# Designing a minibinder for a CarboxypepD_reg-like domain-containing protein

The target is a CarboxypepD_reg-like domain-containing protein from Marinilabiliales.

Target sequence: MKIYTIIALLLLIFNQNLNGQNRMIHGRIITEDLEELPGVWIQNRDTLLIGKTDLNGYFKIEIPPETNKLLLSFIGMEWTIINLKQNCDIIEVVMMYDVIYDFMASRKVNRLRLKRFKELPKLHRAAYENGIFLTEEQCYVQDFNLN

Starting binder sequence: MSQEEAKRKKEELQRIFREIRKKYKISNEEVREMKKAITLLAIAVLDEESRDLLGEFEEEKKKFKGKRRELLDELKRRFMEVKEQ

Folding the sequences together gives this model.
């Protein structure tokens, strides 16, 4: 009786610790042209570098359970902020080019950027249909940041 | 290289690229066409694992002429200065 009670308590404690363990997430990052994007920095909320994409645009990182937001950055690309969903671990992202709009007011620039931003789910599906992505839909919610 | 040093170098590369892009007045389409060359240089500075990335950059640069080639030559020079810090 006492030994079974101790074992049950240890199993409960062990199970609770497993639920708080790090997540392994992996995926691929590509451009709006559906081309792989190597060397993308993956940073947490505190701007700590936690991973980079490889030469084929793939990454695999371990994140603590409280990490729910990632910053993706690369030279010539818009800074990309994604909010992770907890029920999927394959994170595949189309990054927008950092387009310069000469002689435009910020409001018009942001409207044009928003139009491209709203097309990203279609590009994601196109990447899936072309065998570039494994997922048909985004496993995250992406922020749209005003300039 | 330390994480802080790598972050500083990456930020410096981004600043250099913006300056050079303005200097040469290249279009957004031209930047997209040069993406591979720019990527190779950035990785060559920031990645500690060796591969002949500069050789690959030189092959990719051959696709470009005129001010685009001049831009890539200046970008390489400025990026390699950052690498040597």
């Amino acid at each position: 009786m006492k030994i079974y009670t101790i074992i049950a308590l240890l199993l409960l404690i062990f199970n609770q610790n497993l639920n708080g363990q790090n997540r392994m997430i992996h995926g691929r990052i590509i451009t709006e042209d559906l081309e792989e994007l190597p060397g993308v920095w993956i940073q947490n909320r505190d701007t700590l570098l936690i991973g980079k994409t490889d030469l084929n645009g793939y990454f695999k990182i371990e994140i603590p359970p409280e990490t729910n937001k990632l910053l993706l950055s690369f030279i010539g690309m818009e800074w990309t902020i994604i909010n992770l969903k907890q029920n999927c671990d394959i994170i595949e992202v189309v990054m927008m080019y950092d387009v310069i709009y000469d002689f435009m007011a910020s409001r018009k620039v942001n409207r044009l950027r928003l139009k491209r931003f709203k097309e990203l789910p279609k590009l994601h599906r196109a990447a899936y249909e072309n065998g570039i992505f494994l997922t048909e839909e985004q496993c995250y919610v992406q922020d749209f940041n005003l300039n | 290289m330390s994480q802080e040093e790598a972050k500083r170098k990456k930020e410096e590369l981004q600043r250099i690229f913006r300056e050079i892009r303005k200097k040469y007045k290249i279009s957004n389409e031209e930047v997209r066409e040069m993406k591979k060359a720019i990527t190779l240089l950035a990785i060559a500075v920031l990645d500690e694992e060796s591969r002949d990335l500069l050789g690959e950059f030189e092959e990719e640069k051959k696709k470009f002429k005129g001010k685009r080639r001049e831009l890539l030559d200046e970008l390489k020079r400025r990026f390699m200065e950052v690498k040597e810090q």

Every structure and outcome described here comes from computational prediction, and none has been measured.

## Trial 1

Problem: What does the replacement L13H, in the binder's first helix, do to the starting design?

Solution: It is expected to hurt greatly. L13 rests against target I75, whereas the histidine variant cannot be placed reliably on the target. A polar ring probably suits this hydrophobic spot poorly, and L13 stays.

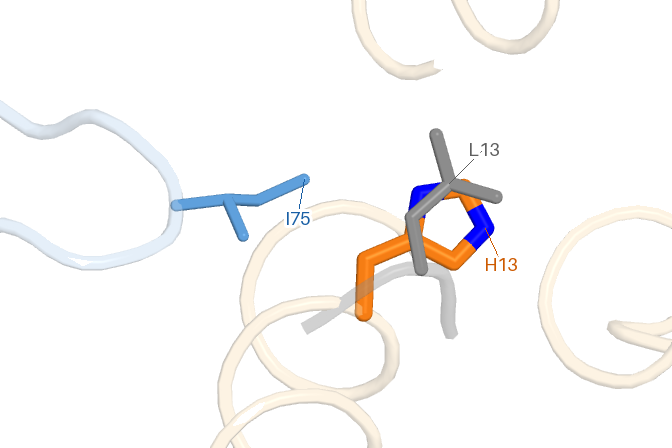
L13H near target I75, with the old side chain gray, the new one orange and target residues blue. Throughout, dashed lines are the polar contacts of just the one model drawn; the text follows the consensus of the predictions, so the two can differ.

## Trial 2

Problem: How does Q3M, near the start of helix 1, fare?

Solution: This replacement is expected to hurt, so it is dropped. Both side chains touch target L48 and L49, but only glutamine hydrogen-bonds to the L49 backbone. Losing the amide that makes this bond is the likely cost.

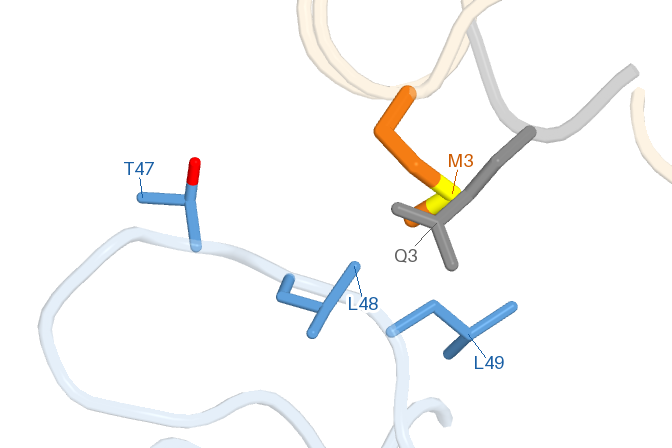
Q3M beside target T47, L48 and L49.

## Trial 3

Problem: What follows from K10L/R21G, both in helix 1?

Solution: The pair is expected to hurt badly and is discarded. Binder K10 lies against target W41 and hydrogen-bonds to S73, while binder R21 touches target I100 and bonds to the D98 backbone. Neither new side chain can form hydrogen bonds, and glycine may weaken the helix. No dependable complex emerges, and the blame cannot be divided.

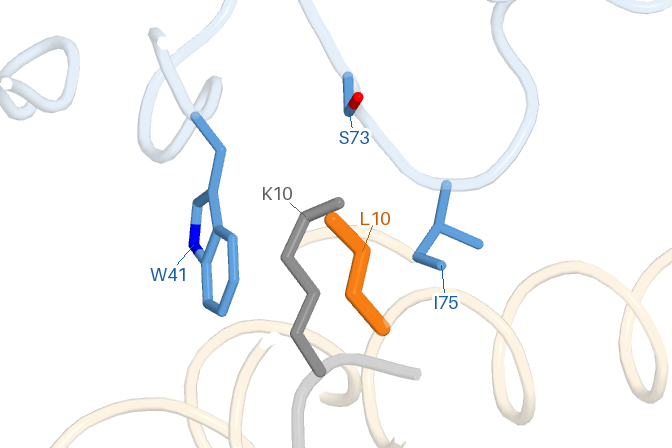
K10L with target W41, S73 and I75.

## Trial 4

Problem: Does T39I, in helix 2, help or hurt?

Solution: It is expected to hurt, and T39 remains. Isoleucine keeps threonine's contacts with target P38 and F74 and also reaches L37. Despite that added contact, the site may prefer a smaller or more polar side chain.

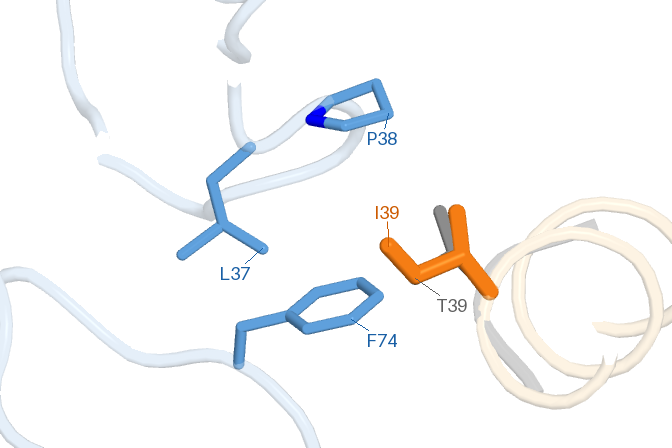
T39I beside target L37, P38 and F74.

## Trial 5

Problem: R18K/I43L alters helices 1 and 2. What is the effect?

Solution: Together they are expected to help, giving the best design so far. R18 has no lasting target contact, while K18 grazes target D98. At binder position 43, leucine keeps target P38 but loses G39. These small shifts do not explain the gain or show which replacement provides it.

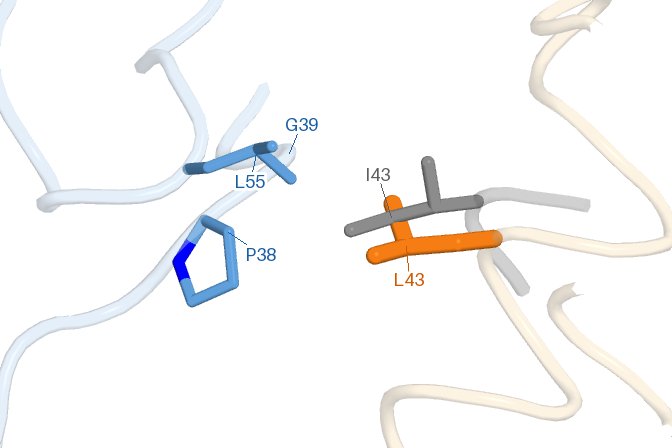
I43L near target P38, G39 and L55.

## Trial 6

Problem: With R18K/I43L in place, what does A6L in helix 1 do?

Solution: Leucine is expected to hurt severely, so A6 stays. Both residues sit against target W41, and the contacts alone give no explanation. There may be too little room for a long side chain beside the indole ring.

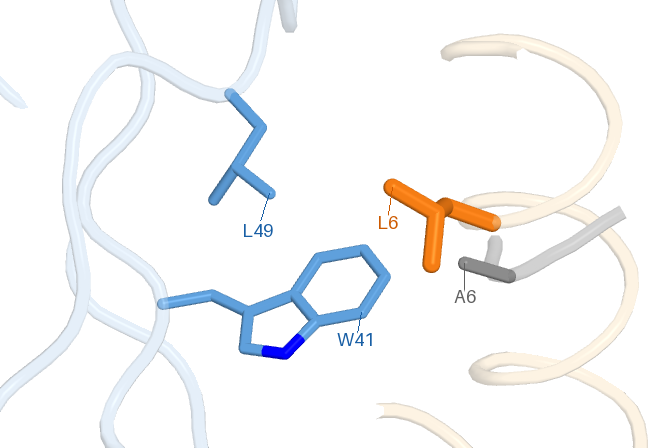
A6L beside target W41 and L49.

## Trial 7

Problem: How does L13F, in helix 1, compare with the best design so far?

Solution: It is expected to hurt greatly and is set aside. L13 now only brushes target I75, yet phenylalanine leaves the binder's placement uncertain. As histidine does the same, ring shape may matter more than polarity, perhaps through the binder's own packing.

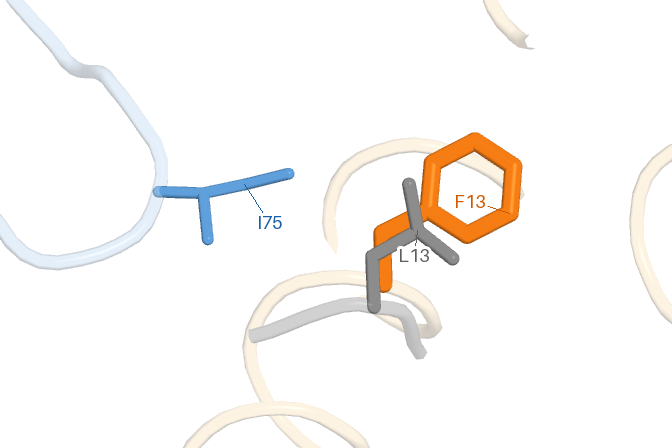
L13F next to target I75.

## Trial 8

Problem: What happens with K35Q in helix 2?

Solution: This change is expected to help and is carried forward. Lysine only skims target L37 and Y97. Glutamine settles against Y97 and hydrogen-bonds to the target's I75 backbone, while binder A42 gains contact with target F74. A neutral side chain plausibly fits this largely hydrophobic patch better than a charged one.

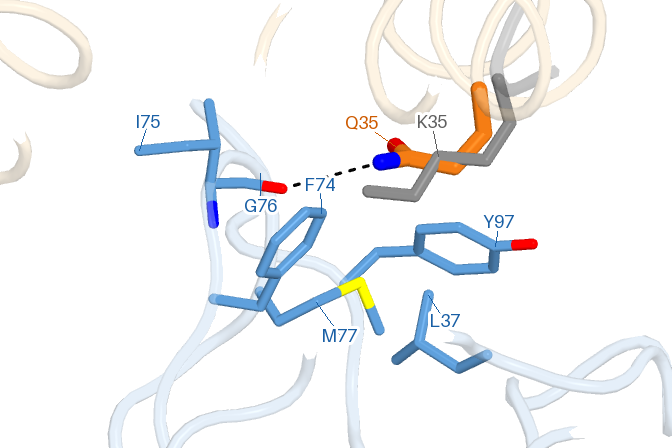
K35Q among target L37, F74, I75 and Y97.

## Trial 9

Problem: What is the outcome of Q14L in helix 1?

Solution: It is expected to hurt sharply, and Q14 is retained. Either residue touches target I75, but with leucine, binder F17 loses target G76 and binder F79 gains target I75. This suggests that a polar side chain at position 14 helps seat the helix.

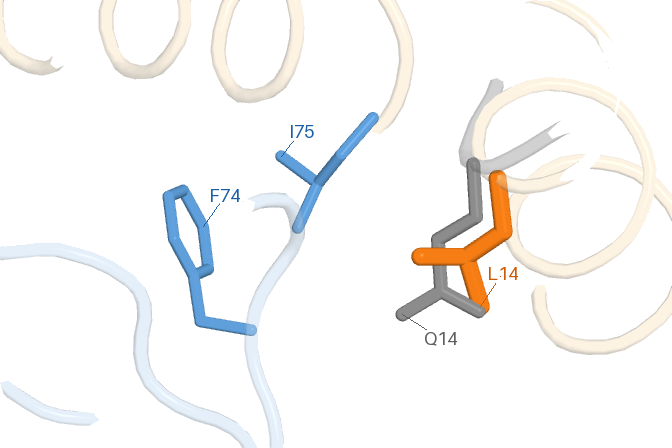
Q14L beside target F74 and I75.

## Trial 10

Problem: How does the design respond to A6P/F17M in helix 1?

Solution: The pair is expected to make little difference and is not adopted. Proline preserves alanine's contact with target W41, while methionine keeps target I75 but gives up G76. Proline may be tolerated because it is compact and near the helix's start, though the two effects could also cancel.

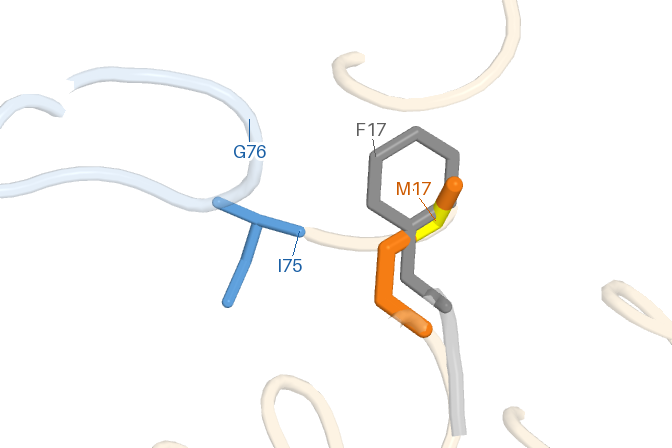
F17M near target I75 and G76.

## Trial 11

Problem: What does K10L, in helix 1, do on its own?

Solution: Alone it is expected to hurt greatly, so K10 stays. Leucine still meets target W41 and picks up I75, but the hydrogen bond to S73 disappears. Target W41 also loses binder K7 and gains binder L46. Lysine seems valuable because it combines a hydrocarbon stem for the ring with an amino group for the serine.

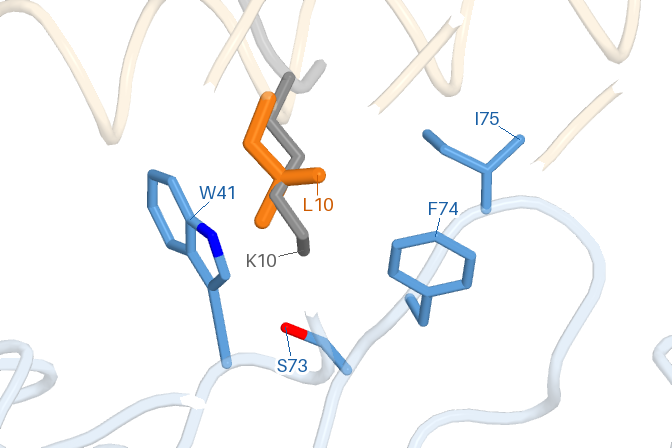
K10L among target W41, S73, F74 and I75.

## Trial 12

Problem: L43I returns a helix 2 position to its starting residue. What results?

Solution: The reversal is expected to help and joins the best design so far. Isoleucine keeps target P38 and F74 and adds G39, although binder L13 slips off target I75. Branching close to the backbone may fit this surface better. In hindsight, R18K may account for the gain in trial 5, but position 35 has changed since then.

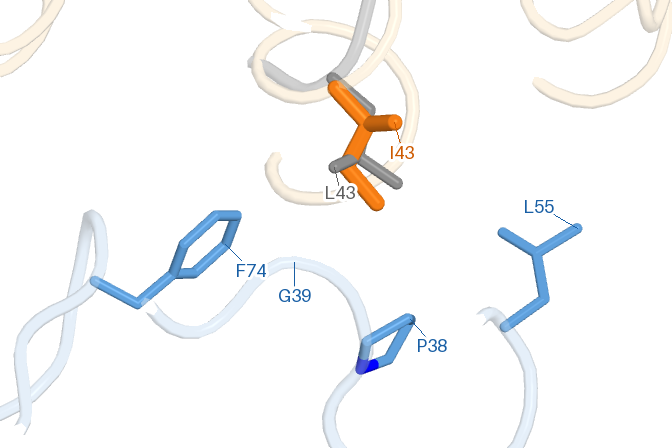
L43I with target P38, G39, L55 and F74.

## Trial 13

Problem: What comes of Q35E/T39A, both in helix 2?

Solution: They are expected to hurt heavily, and neither is kept. E35 touches target L37 but loses Y97 and the I75 backbone bond, while A39 retains target P38 and F74. Binder R21 also loses its bond to target D98. Placing a carboxylate in hydrophobic surroundings is a plausible cause, though it is not tested alone.

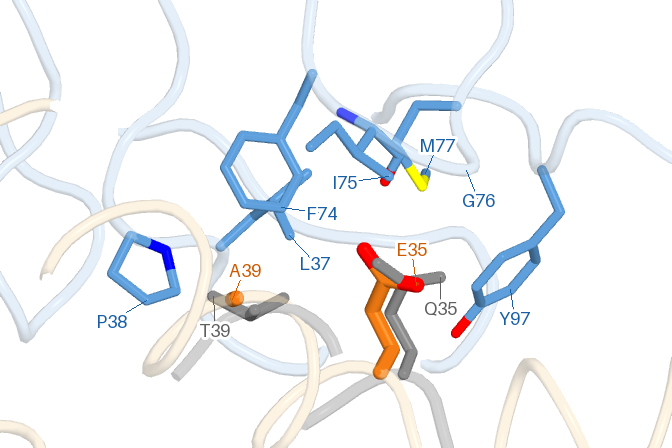
Q35E/T39A among target L37, P38, F74, I75 and Y97.

## Trial 14

Problem: How does R32Y, in helix 2, affect the design?

Solution: Tyrosine is expected to hurt a great deal, so R32 remains. Contact with target Y97 survives, but the salt bridge to target D33 is gone, and binder K10 no longer packs against target S73. A neutral ring probably cannot make up for the lost charge pair.

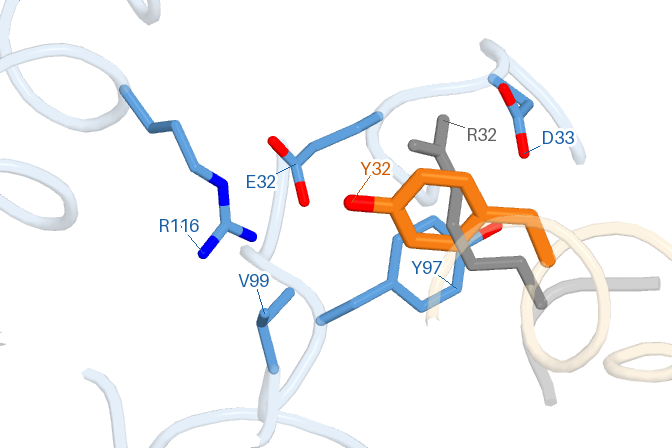
R32Y near target E32, D33 and Y97.

## Trial 15

Problem: What does N28M, early in helix 2, bring?

Solution: It is expected to hurt severely and is rejected. Asparagine touches target V99 and I100 and hydrogen-bonds to the I100 backbone. Methionine keeps V99 and reaches target R116 but lets go of I100. The short amide likely serves to pin this target loop.

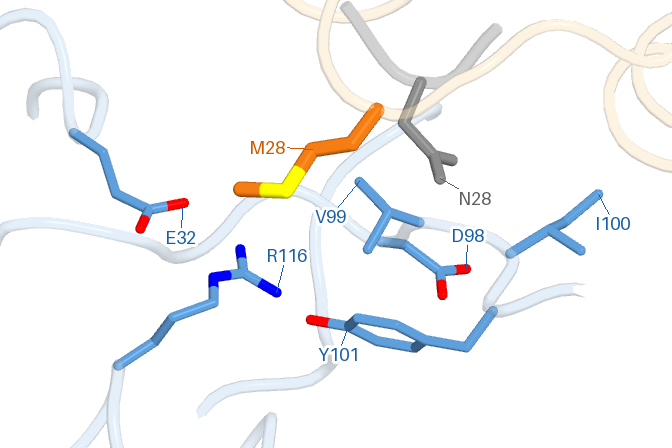
N28M beside target V99, I100 and R116.

## Trial 16

Problem: What is the effect of R21M in helix 1?

Solution: Little change is expected, and R21 stays. Methionine maintains contact with target I100 but loses the D98 backbone bond. Meanwhile, binder Q14 forms hydrogen bonds to target D98 and the G76 backbone, which may compensate.

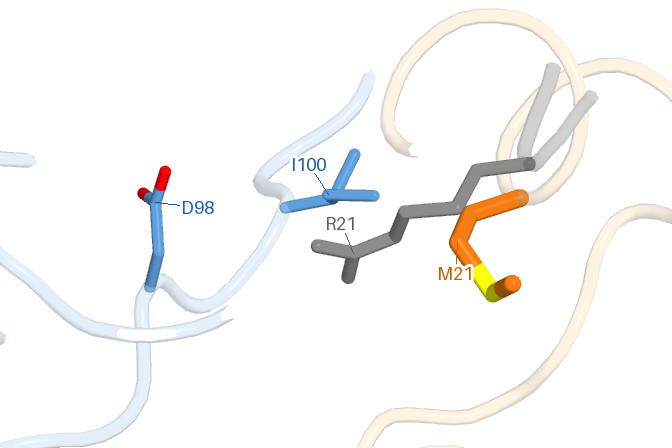
R21M next to target D98 and I100.

## Trial 17

Problem: How does T39S, in helix 2, turn out?

Solution: Serine is expected to be roughly neutral and is not taken forward. It keeps target F74 but loses P38, while binder L53 gains target L55. Taken with T39I, this suggests that small size or a hydroxyl matters more here than extensive contact.

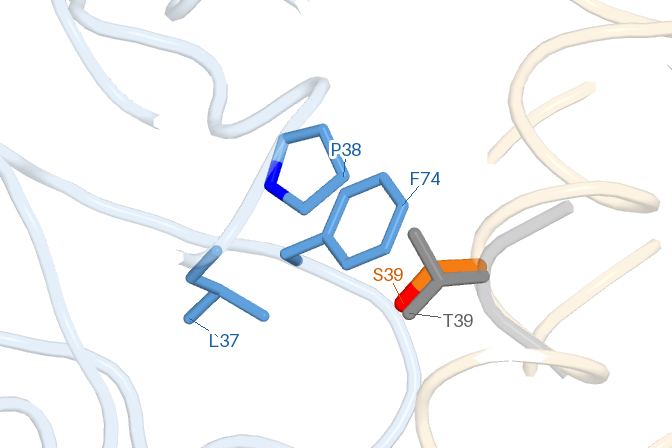
T39S with target L37, P38 and F74.

## Trial 18

Problem: What happens when helix 1 receives A6Y/K10M?

Solution: The combination is expected to hurt greatly and is dropped. Both positions still touch target W41. Y6 adds target L49, and M10 exchanges target S73, including the hydrogen bond, for F74 and I75. Bulk at position 6 and loss of the lysine each echo an earlier setback, so either could be responsible.

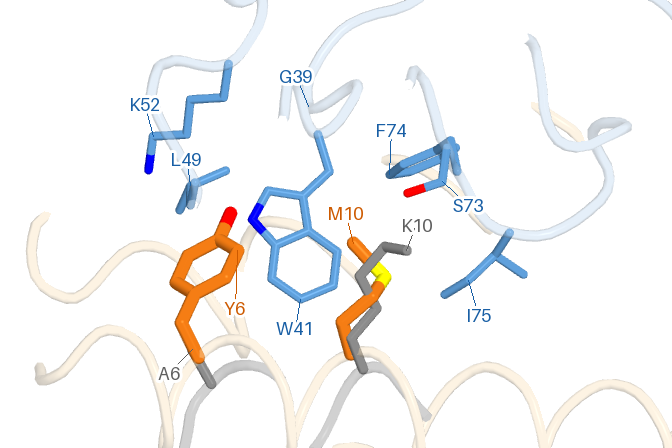
A6Y/K10M among target W41, L49, S73, F74 and I75.

## Trial 19

Problem: How does Q14E/Q35M, spanning helices 1 and 2, fare?

Solution: The pair is expected to help, and both are kept. E14 remains polar and, like glutamine, touches target I75. M35 gives up the bond to the target's I75 backbone but lies against F74 and M77 as well as Y97. Flexible, nonpolar methionine plausibly suits that cluster, although its contribution cannot be separated from that of E14.

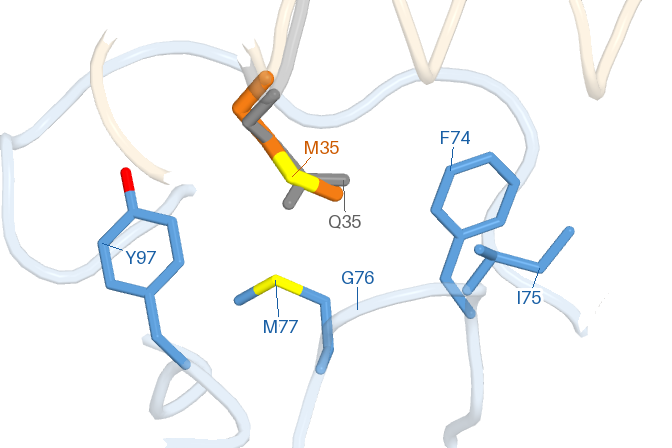
Q35M among target F74, I75, M77 and Y97.

## What the target wants

The best design overall carries Q14E/R18K/K35M relative to the start. It is predicted to be far better than the starting binder, with a confidently modelled interface.

Final binder sequence: MSQEEAKRKKEELERIFKEIRKKYKISNEEVREMMKAITLLAIAVLDEESRDLLGEFEEEKKKFKGKRRELLDELKRRFMEVKEQ

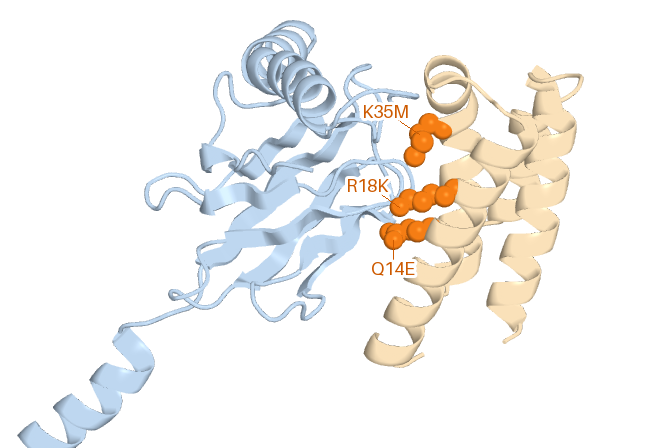
The final complex, with the target pale blue, the binder pale orange and side chains that differ from the start as orange spheres.

The predictions favor an interface carried by helices 1 and 2, with several specific polar contacts. Binder Q3 and N28 offer amides to the target backbone at L49 and I100, binder K10 lies along target W41 and bonds to S73, and binder R32 pairs with target D33. More hydrophobic replacements at these positions are expected to hurt, while position 21 tolerates methionine.

Around target F74 and I75, the predictions favor leucine at binder position 13, a polar residue at 14 and an uncharged one at 35, with methionine alongside E14 the best combination tried. Near target P38, they favor threonine or serine at binder position 39 and isoleucine at 43. They argue against bulk at 6 or 39, rings at 13, leucine at 14 and probably charge at 35.